Interface edits in a minibinder against a bacterial transcriptional regulator

The target is a bacterial transcriptional regulator, or possibly one domain of it. The site spans helices, strands and loops, and combines an arginine-rich polar surface with a nonpolar loop containing adjacent prolines. All structures and outcomes here are computed, and none has been checked by experiment.

Target sequence: MGTPSARDKNCPPTATGTSVPYFPLESRHLQVRYALKESGNVNPDPFSRNCGSRKVIDRIGDRWSVLVVLTLADGEKRYGELAERIDGISQKMLTQTLRGLERDGIVTRTVHASVPPRVDYALTDLGRSLLDLVAGLEEWATRHLAEVEAAQARYDAR

Starting binder, 78 residues: MKELIKKMKKLIKKASPENAKIMQELADDMPEADEEYLKVLIKWLEDLVKDNPDDKEVLKKFLETVKKMLEEYKKENQ

This is the structural model for those sequences.
């Protein structure tokens, strides 16, 4: 298990001048944004499957990852507690999700030599920085559920 | 690993209510057990076996099952 490179030919690792695009004068706002990208203030391209930012976006868009992060919002949990709280998640999916979140630094896993011994999962500081975004997705879904269901019913009646 | 977890759950049914609750929580957490956790758990279970003569045989079998899980984990993660 090596550290995969977040960079390939489709993911610009650094700003370079060799293929700097030319922007017309009427596009000055694009020139400013491009200059910031050239200075290294720009994240990698999320539209490239191999870019690191694309992998993070895939995580945020993953249903089970979202639910795990939300479940951990109020404190650390054991594996069994997560499995119980997240209705419909299989053991395989919870295992894969937790390993991915741990690998991404969003969740931390701690072995406690308590009585009895236990393993707890908790949000890292990075994971907490995602919490408002993830909670916003859940809030949007709850707020618009009736509208979404009505649209589904109209579609299915066709 | 699924067969060993099944074995653990059968042993839970044979334990006293107090130990069965603890064993159930441990079994629920096994799908993500790693080497560090299993080693800590084995040491703790060795003490539990000594301290609980009424459940000694059930707890010894539970401990043996956890030891097999550690061996399987080491083989899979060499």
């Amino acid at each position: 298990m090596g550290t995969p490179s977040a960079r390939d030919k489709n993911c610009p690792p650094t700003a370079t001048g060799t293929s700097v695009p030319y922007f017309p004068l009427e596009s000055r706002h694009l020139q400013v944004r491009y200059a910031l990208k050239e200075s290294g203030n720009v994240n990698p391209d999320p539209f490239s499957r191999n870019c690191g930012s694309r992998k993070v976006i895939d995580r945020i868009g993953d249903r089970w990852s979202v639910l795990v992060v939300l479940t951990l919002a109020d404190g650390e949990k054991r594996y069994g507690e997560l499995a119980e709280r997240i209705d419909g998640i299989s053991q395989k999916m919870l295992t894969q999700t937790l390993r991915g979140l741990e690998r991404d630094g969003i969740v931390t896993r701690t072995v406690h030599a308590s009585v009895p011994p236990r393993v707890d999962y908790a949000l890292t500081d990075l994971g907490r920085s995602l919490l408002d975004l993830v909670a916003g997705l859940e809030e949007w879904a709850t707020r618009h559920l009736a509208e979404v269901e009505a649209a589904q019913a109209r579609y299915d009646a066709r | 690993m699924k067969e060993l977890i099944k074995k653990m759950k059968k042993l839970i049914k044979k334990a006293s209510p107090e130990n069965a609750k603890i064993m159930q929580e441990l079994a629920d957490d096994m799908p993500e057990a790693d080497e560090e956790y299993l080693k800590v758990l084995i040491k703790w279970l060795e003490d539990l076996v000594k301290d609980n003569p009424d459940d000694k045989e059930v707890l010894k079998k539970f401990l043996e099952t956890v030891k097999k899980m550690l061996e399987e984990y080491k083989k899979e993660n060499q």

In the starting model, binder helix 2 lies against target Arg78, the following loop reaches target Tyr79, Arg99 and Arg109, and helix 3 covers the target stretch from Val111 to Val119. Each design is made from and compared with the baseline, the best binder so far.

Design 1, Ile22Val/Glu36Gln, ranks worse than the starting binder. Ile22 in helix 2 rests on target Pro116, and Glu36 in helix 3 on target Val111. Valine shortens one side chain and glutamine neutralizes the other, but the variant cannot be placed reliably enough to show which matters.

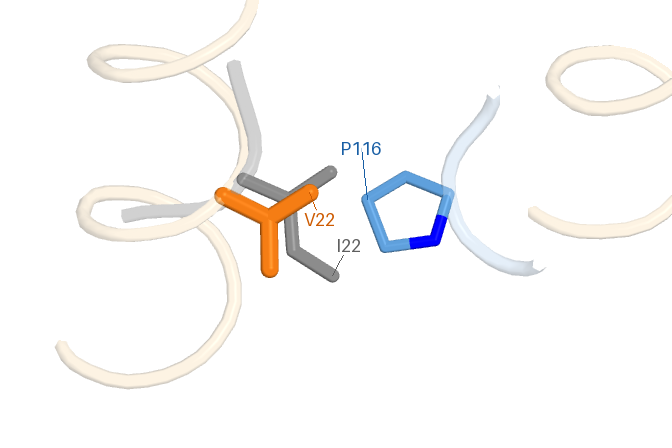
Ile22Val beside target Pro116, with the old side chain in gray, the new one in orange and the target in blue. Each close-up shows one of several predicted models, with close polar atoms joined by dashes; only those that persist from model to model count as bonds in the text.

With Asp29Glu/Glu36Asp, computed binding goes down. Asp29 in helix 2 forms a salt bridge with target Arg78 and a hydrogen bond to the backbone of target Gly80. Both edits preserve charge, yet the binding mode becomes uncertain, suggesting that side-chain length matters at one or both positions.

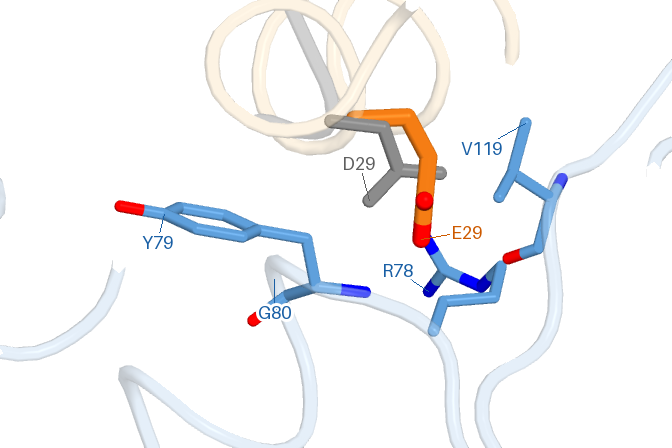
Asp29Glu, overlaid on the earlier pose, with target Arg78, Tyr79 and Gly80.

Design 3 carries Asp34His/Val40Glu and ranks worse. Histidine gives up the negative charge that pairs loop residue Asp34 with target Arg109, while glutamate puts a charge where Val40 of helix 3 meets nonpolar target Ala113 and Pro117. Either could explain why no dependable complex emerges.

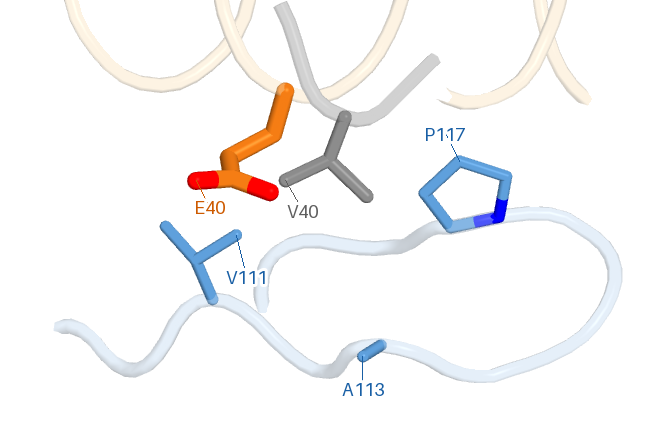
Val40Glu with target Val111, Ala113 and Pro117.

Pro31Ala/Asp34Phe lowers computed binding. Pro31 in the binder loop sits against target Tyr79 and Gln91. Alanine may loosen that loop, and phenylalanine cannot keep the salt bridge to target Arg109, although the variant's placement is too uncertain to confirm either effect.

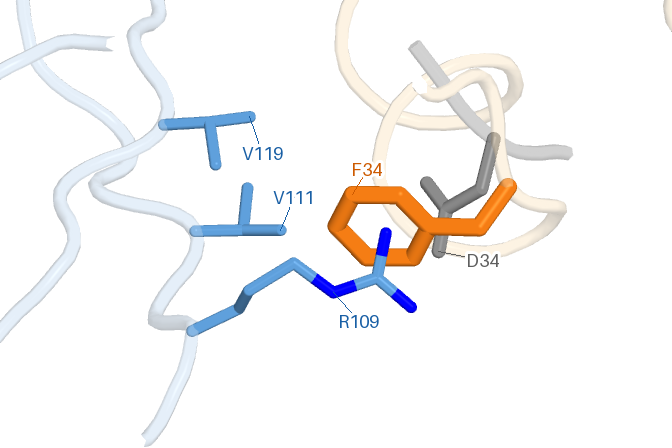
Asp34Phe with target Arg109, Val111 and Val119.

Design 5, Asp28Asn/Trp44Leu, ranks below the baseline. Asp28 in helix 2 only grazes target Tyr79 and Gly80, whereas Trp44 in helix 3 lies across target Val115, Pro116 and Pro117. Aromatic faces pack well against proline rings, so losing the indole may be why the docking becomes ill defined.

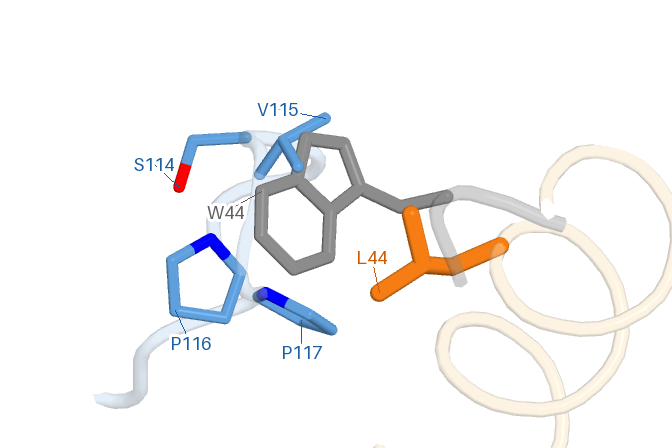
Trp44Leu with target Val115, Pro116 and Pro117.

For Asp28Tyr/Trp44Leu, computed binding also falls, again without a clear pose. An amide and an aromatic ring at binder position 28 have now fared alike. This casts suspicion on the shared loss of tryptophan over the target prolines, without isolating it.

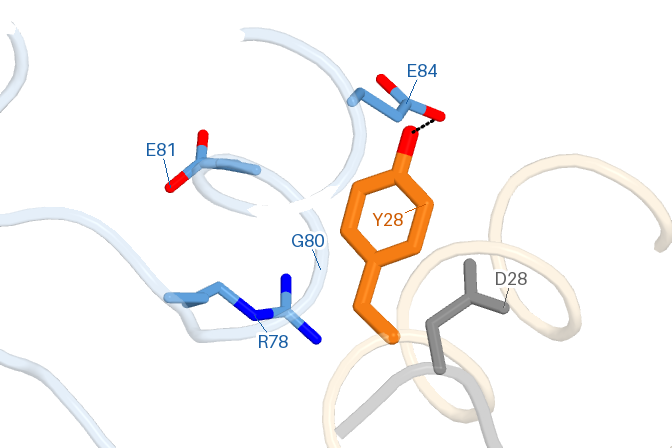
Asp28Tyr with target Arg78, Gly80, Glu81 and Glu84.

Design 7 introduces Leu26Tyr/Ala33Gln and ranks worse. Leu26 in helix 2 just brushes target Pro116 and Pro117, as loop residue Ala33 does target Arg109. Larger, more polar replacements might crowd the interface or disturb the fold, but the faint old contacts and unresolved new ones explain little.

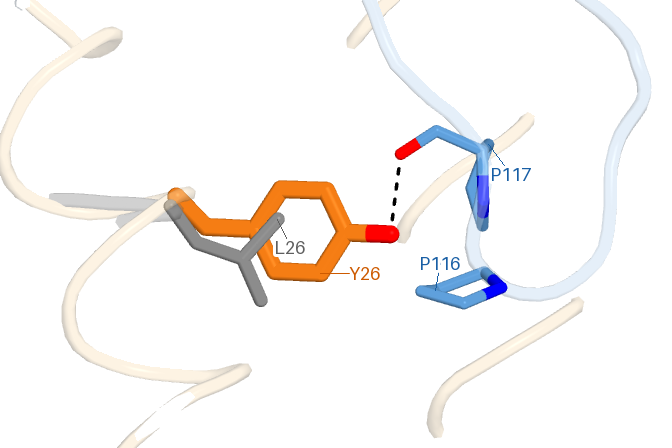
Leu26Tyr with target Pro116 and Pro117.

Glu25Asn/Leu41Ile brings computed binding down. Glu25 in helix 2 lies along target Arg78, and Leu41 in helix 3 touches target Pro117. Asparagine sacrifices reach and charge near the arginine, and isoleucine branches closer to the backbone. Either may contribute to the poorly determined pose.

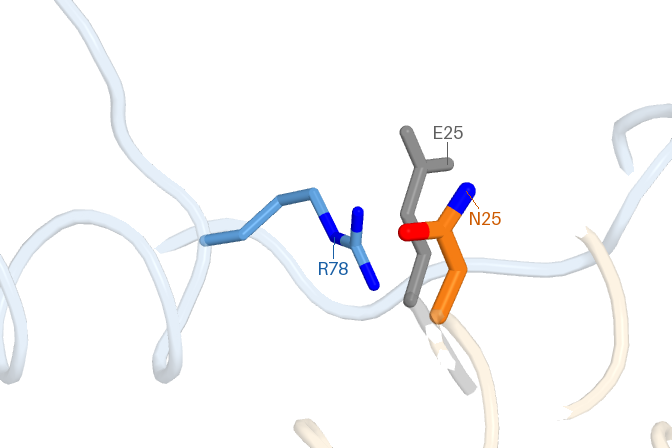
Glu25Asn with target Arg78.

Design 9, Asp29Asn/Glu32Val, ranks worse. Loop residue Glu32 contacts target Tyr79 and Tyr121, hydrogen-bonds to target Thr95 and pairs with target Arg99, with a backbone hydrogen bond to target Arg109. Valine cannot make the side-chain polar bonds, and Asn29 lacks the charge for target Arg78. No reliable complex is predicted, plausibly because this basic surface favors acids.

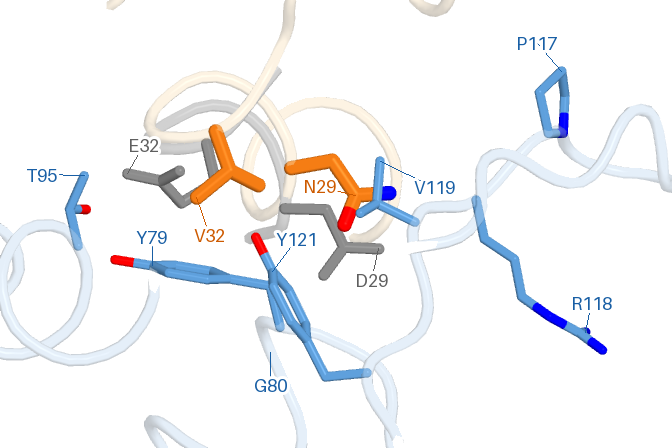
Asp29Asn/Glu32Val with target Tyr79, Gly80, Thr95 and Tyr121.

Design 10, Glu32Asp/Tyr37Phe, ranks far better. The shorter Asp32 keeps the contact with target Tyr79 and the backbone bond to target Arg109, but trades the bonds to target Thr95 and Arg99 for a salt bridge to Arg109 and a hydrogen bond to target Tyr121. In helix 3, Phe37 meets target Val111, Pro117, Arg118 and Val119 as tyrosine did, so the hydroxyl appears dispensable. Binder Glu25 also gains a backbone hydrogen bond to target Arg78. A better-seated carboxylate, a less polar ring or both may be responsible. Both edits enter the baseline.

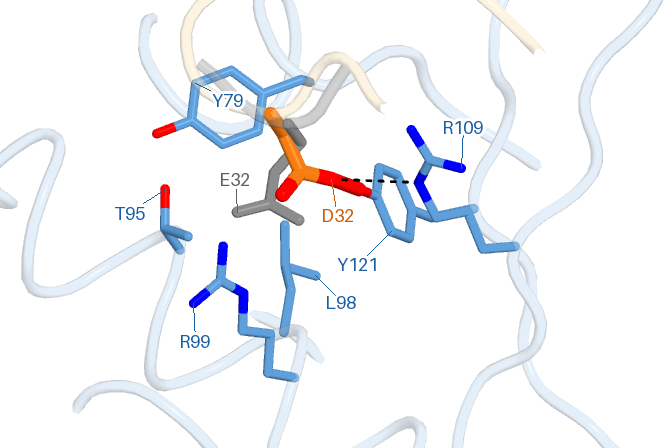
Glu32Asp with target Tyr79, Thr95, Arg99, Arg109 and Tyr121.

With Val40Leu/Trp44Tyr, computed binding goes up. Leu40 retains the contacts with target Ala113 and Pro117, and Tyr44 still covers target Val115, Pro116 and Pro117. Elsewhere, Asp32 adds contact with target Thr95 and a salt bridge to target Arg99, while Ile22 leaves target Pro116 and Phe37 leaves target Val111. A larger aliphatic group one turn from a smaller ring may let the binder settle differently. The pair is carried forward as the new baseline.

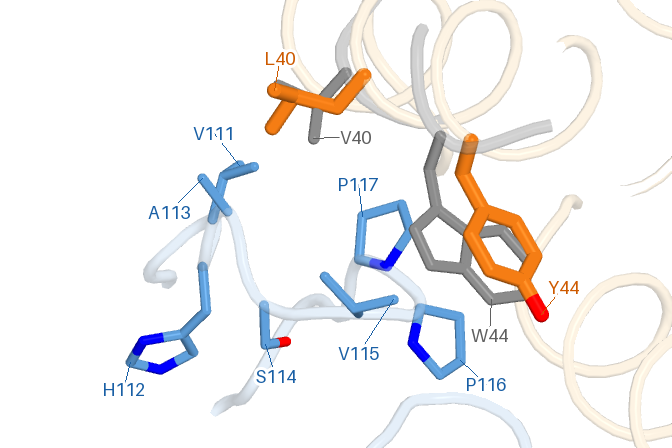
Val40Leu/Trp44Tyr with target Ala113, Val115, Pro116 and Pro117.

Design 12 combines Asp32Tyr/Tyr44Leu and ranks far worse. A bulky neutral ring replaces the carboxylate bridging target Arg99 and Arg109, and the target prolines lose their aromatic cover. The binder no longer docks convincingly, perhaps because both parts of the interface are disturbed.

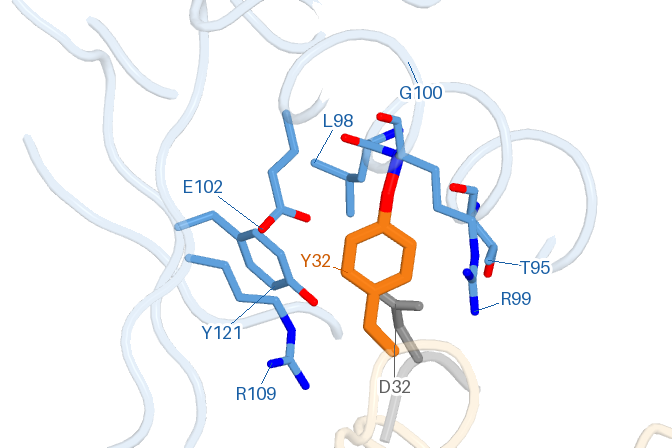
Asp32Tyr with target Thr95, Arg99, Arg109 and Tyr121.

Leu4Tyr/Lys60Glu leaves computed binding about the same. These positions, in binder helices 1 and 4, make no persistent target contact before or after, which probably explains why a new ring and a charge reversal are tolerated. The edits are not kept.

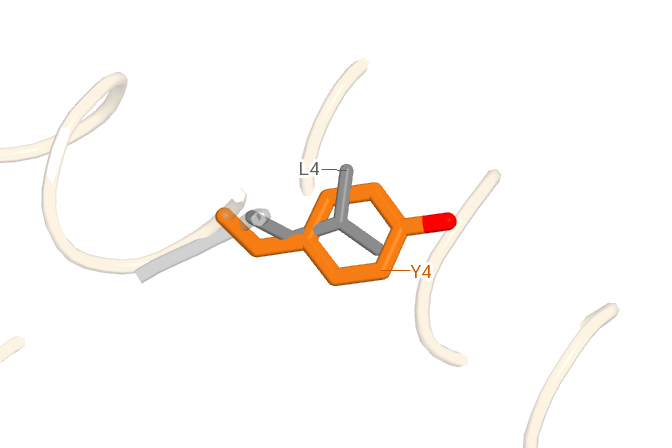
Leu4Tyr, with no target residue near enough to be drawn.

Design 14, Tyr44His/Phe62Tyr, ranks worse. His44 stays on target Pro116 and Pro117 but loses target Val115, and Asp32 loses contact with target Thr95. The smaller, more polar ring may cover the loop less well. Position 62 in binder helix 4 has no lasting target contact in either form, though an effect on the fold remains possible.

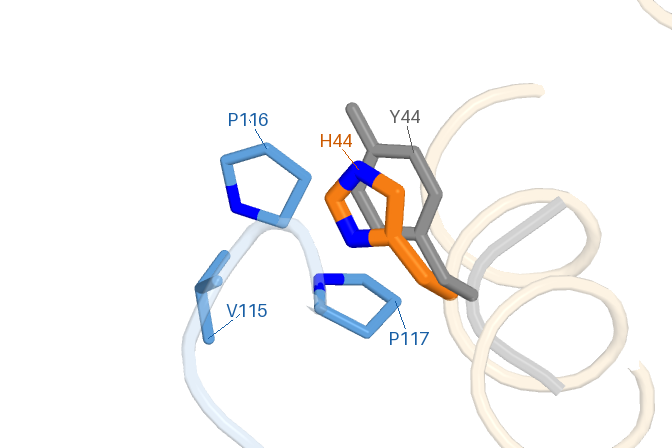
Tyr44His with target Val115, Pro116 and Pro117.

After Asp28Thr/Tyr44Leu, computed binding drops sharply and the pose is uncertain. Threonine at the interface edge may suit helix 2 poorly, and leucine again removes the ring over the target prolines. Every design with Leu44 ranks worse whatever its partner edit, which suggests that the ring matters, although this edit is never tested alone.

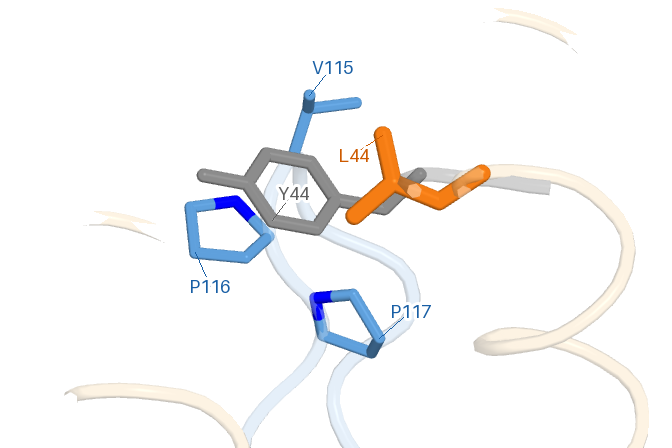
Tyr44Leu with target Val115, Pro116 and Pro117.

Design 16, Asp29Gln/Pro31Thr, ranks far worse. Glutamine removes the charge paired with target Arg78, and threonine replaces the rigid ring against target Tyr79 and Gln91. The new contacts cannot be assigned, but lost charge pairing and a looser loop are plausible causes.

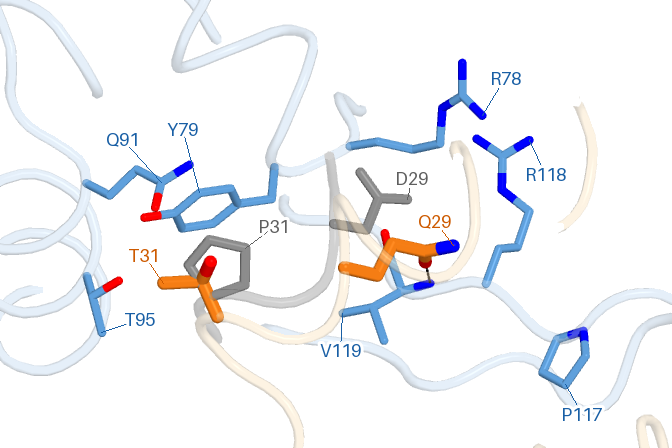
Asp29Gln/Pro31Thr with target Arg78, Tyr79 and Gln91.

The best binder overall is design 11, which carries Glu32Asp/Tyr37Phe/Val40Leu/Trp44Tyr. It ranks far better than the start, and its interface is predicted with confidence.

Final sequence: MKELIKKMKKLIKKASPENAKIMQELADDMPDADEEFLKLLIKYLEDLVKDNPDDKEVLKKFLETVKKMLEEYKKENQ

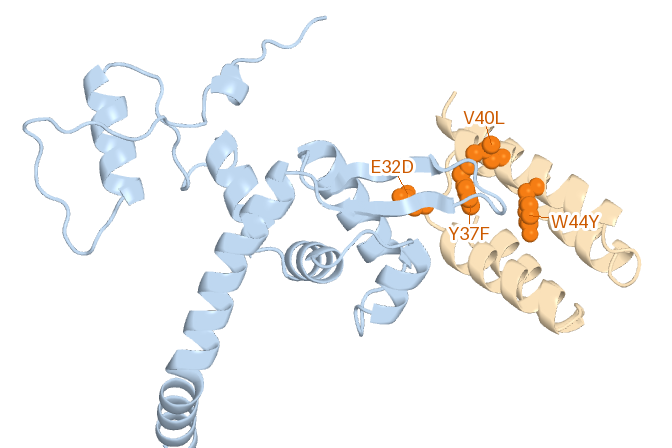
The final complex, with the target in pale blue, the binder in pale orange and side chains that differ from the start as orange spheres.

Against this target's basic surface, the predictions favor short acidic side chains: binder Asp29 at target Arg78, Asp32 between target Arg99 and Arg109, and Asp34 at target Arg109, with Pro31 against target Tyr79. Around target Pro117, they favor a largely nonpolar helix face of Phe37, Leu40 and Leu41, with an aromatic ring such as Tyr44 spanning target Val115 to Pro117. They disfavor designs that neutralize those acids, lengthen Asp29, replace Pro31, add charge at position 40, or put leucine or histidine at position 44. Because the edits come in pairs, each single-position preference remains an inference.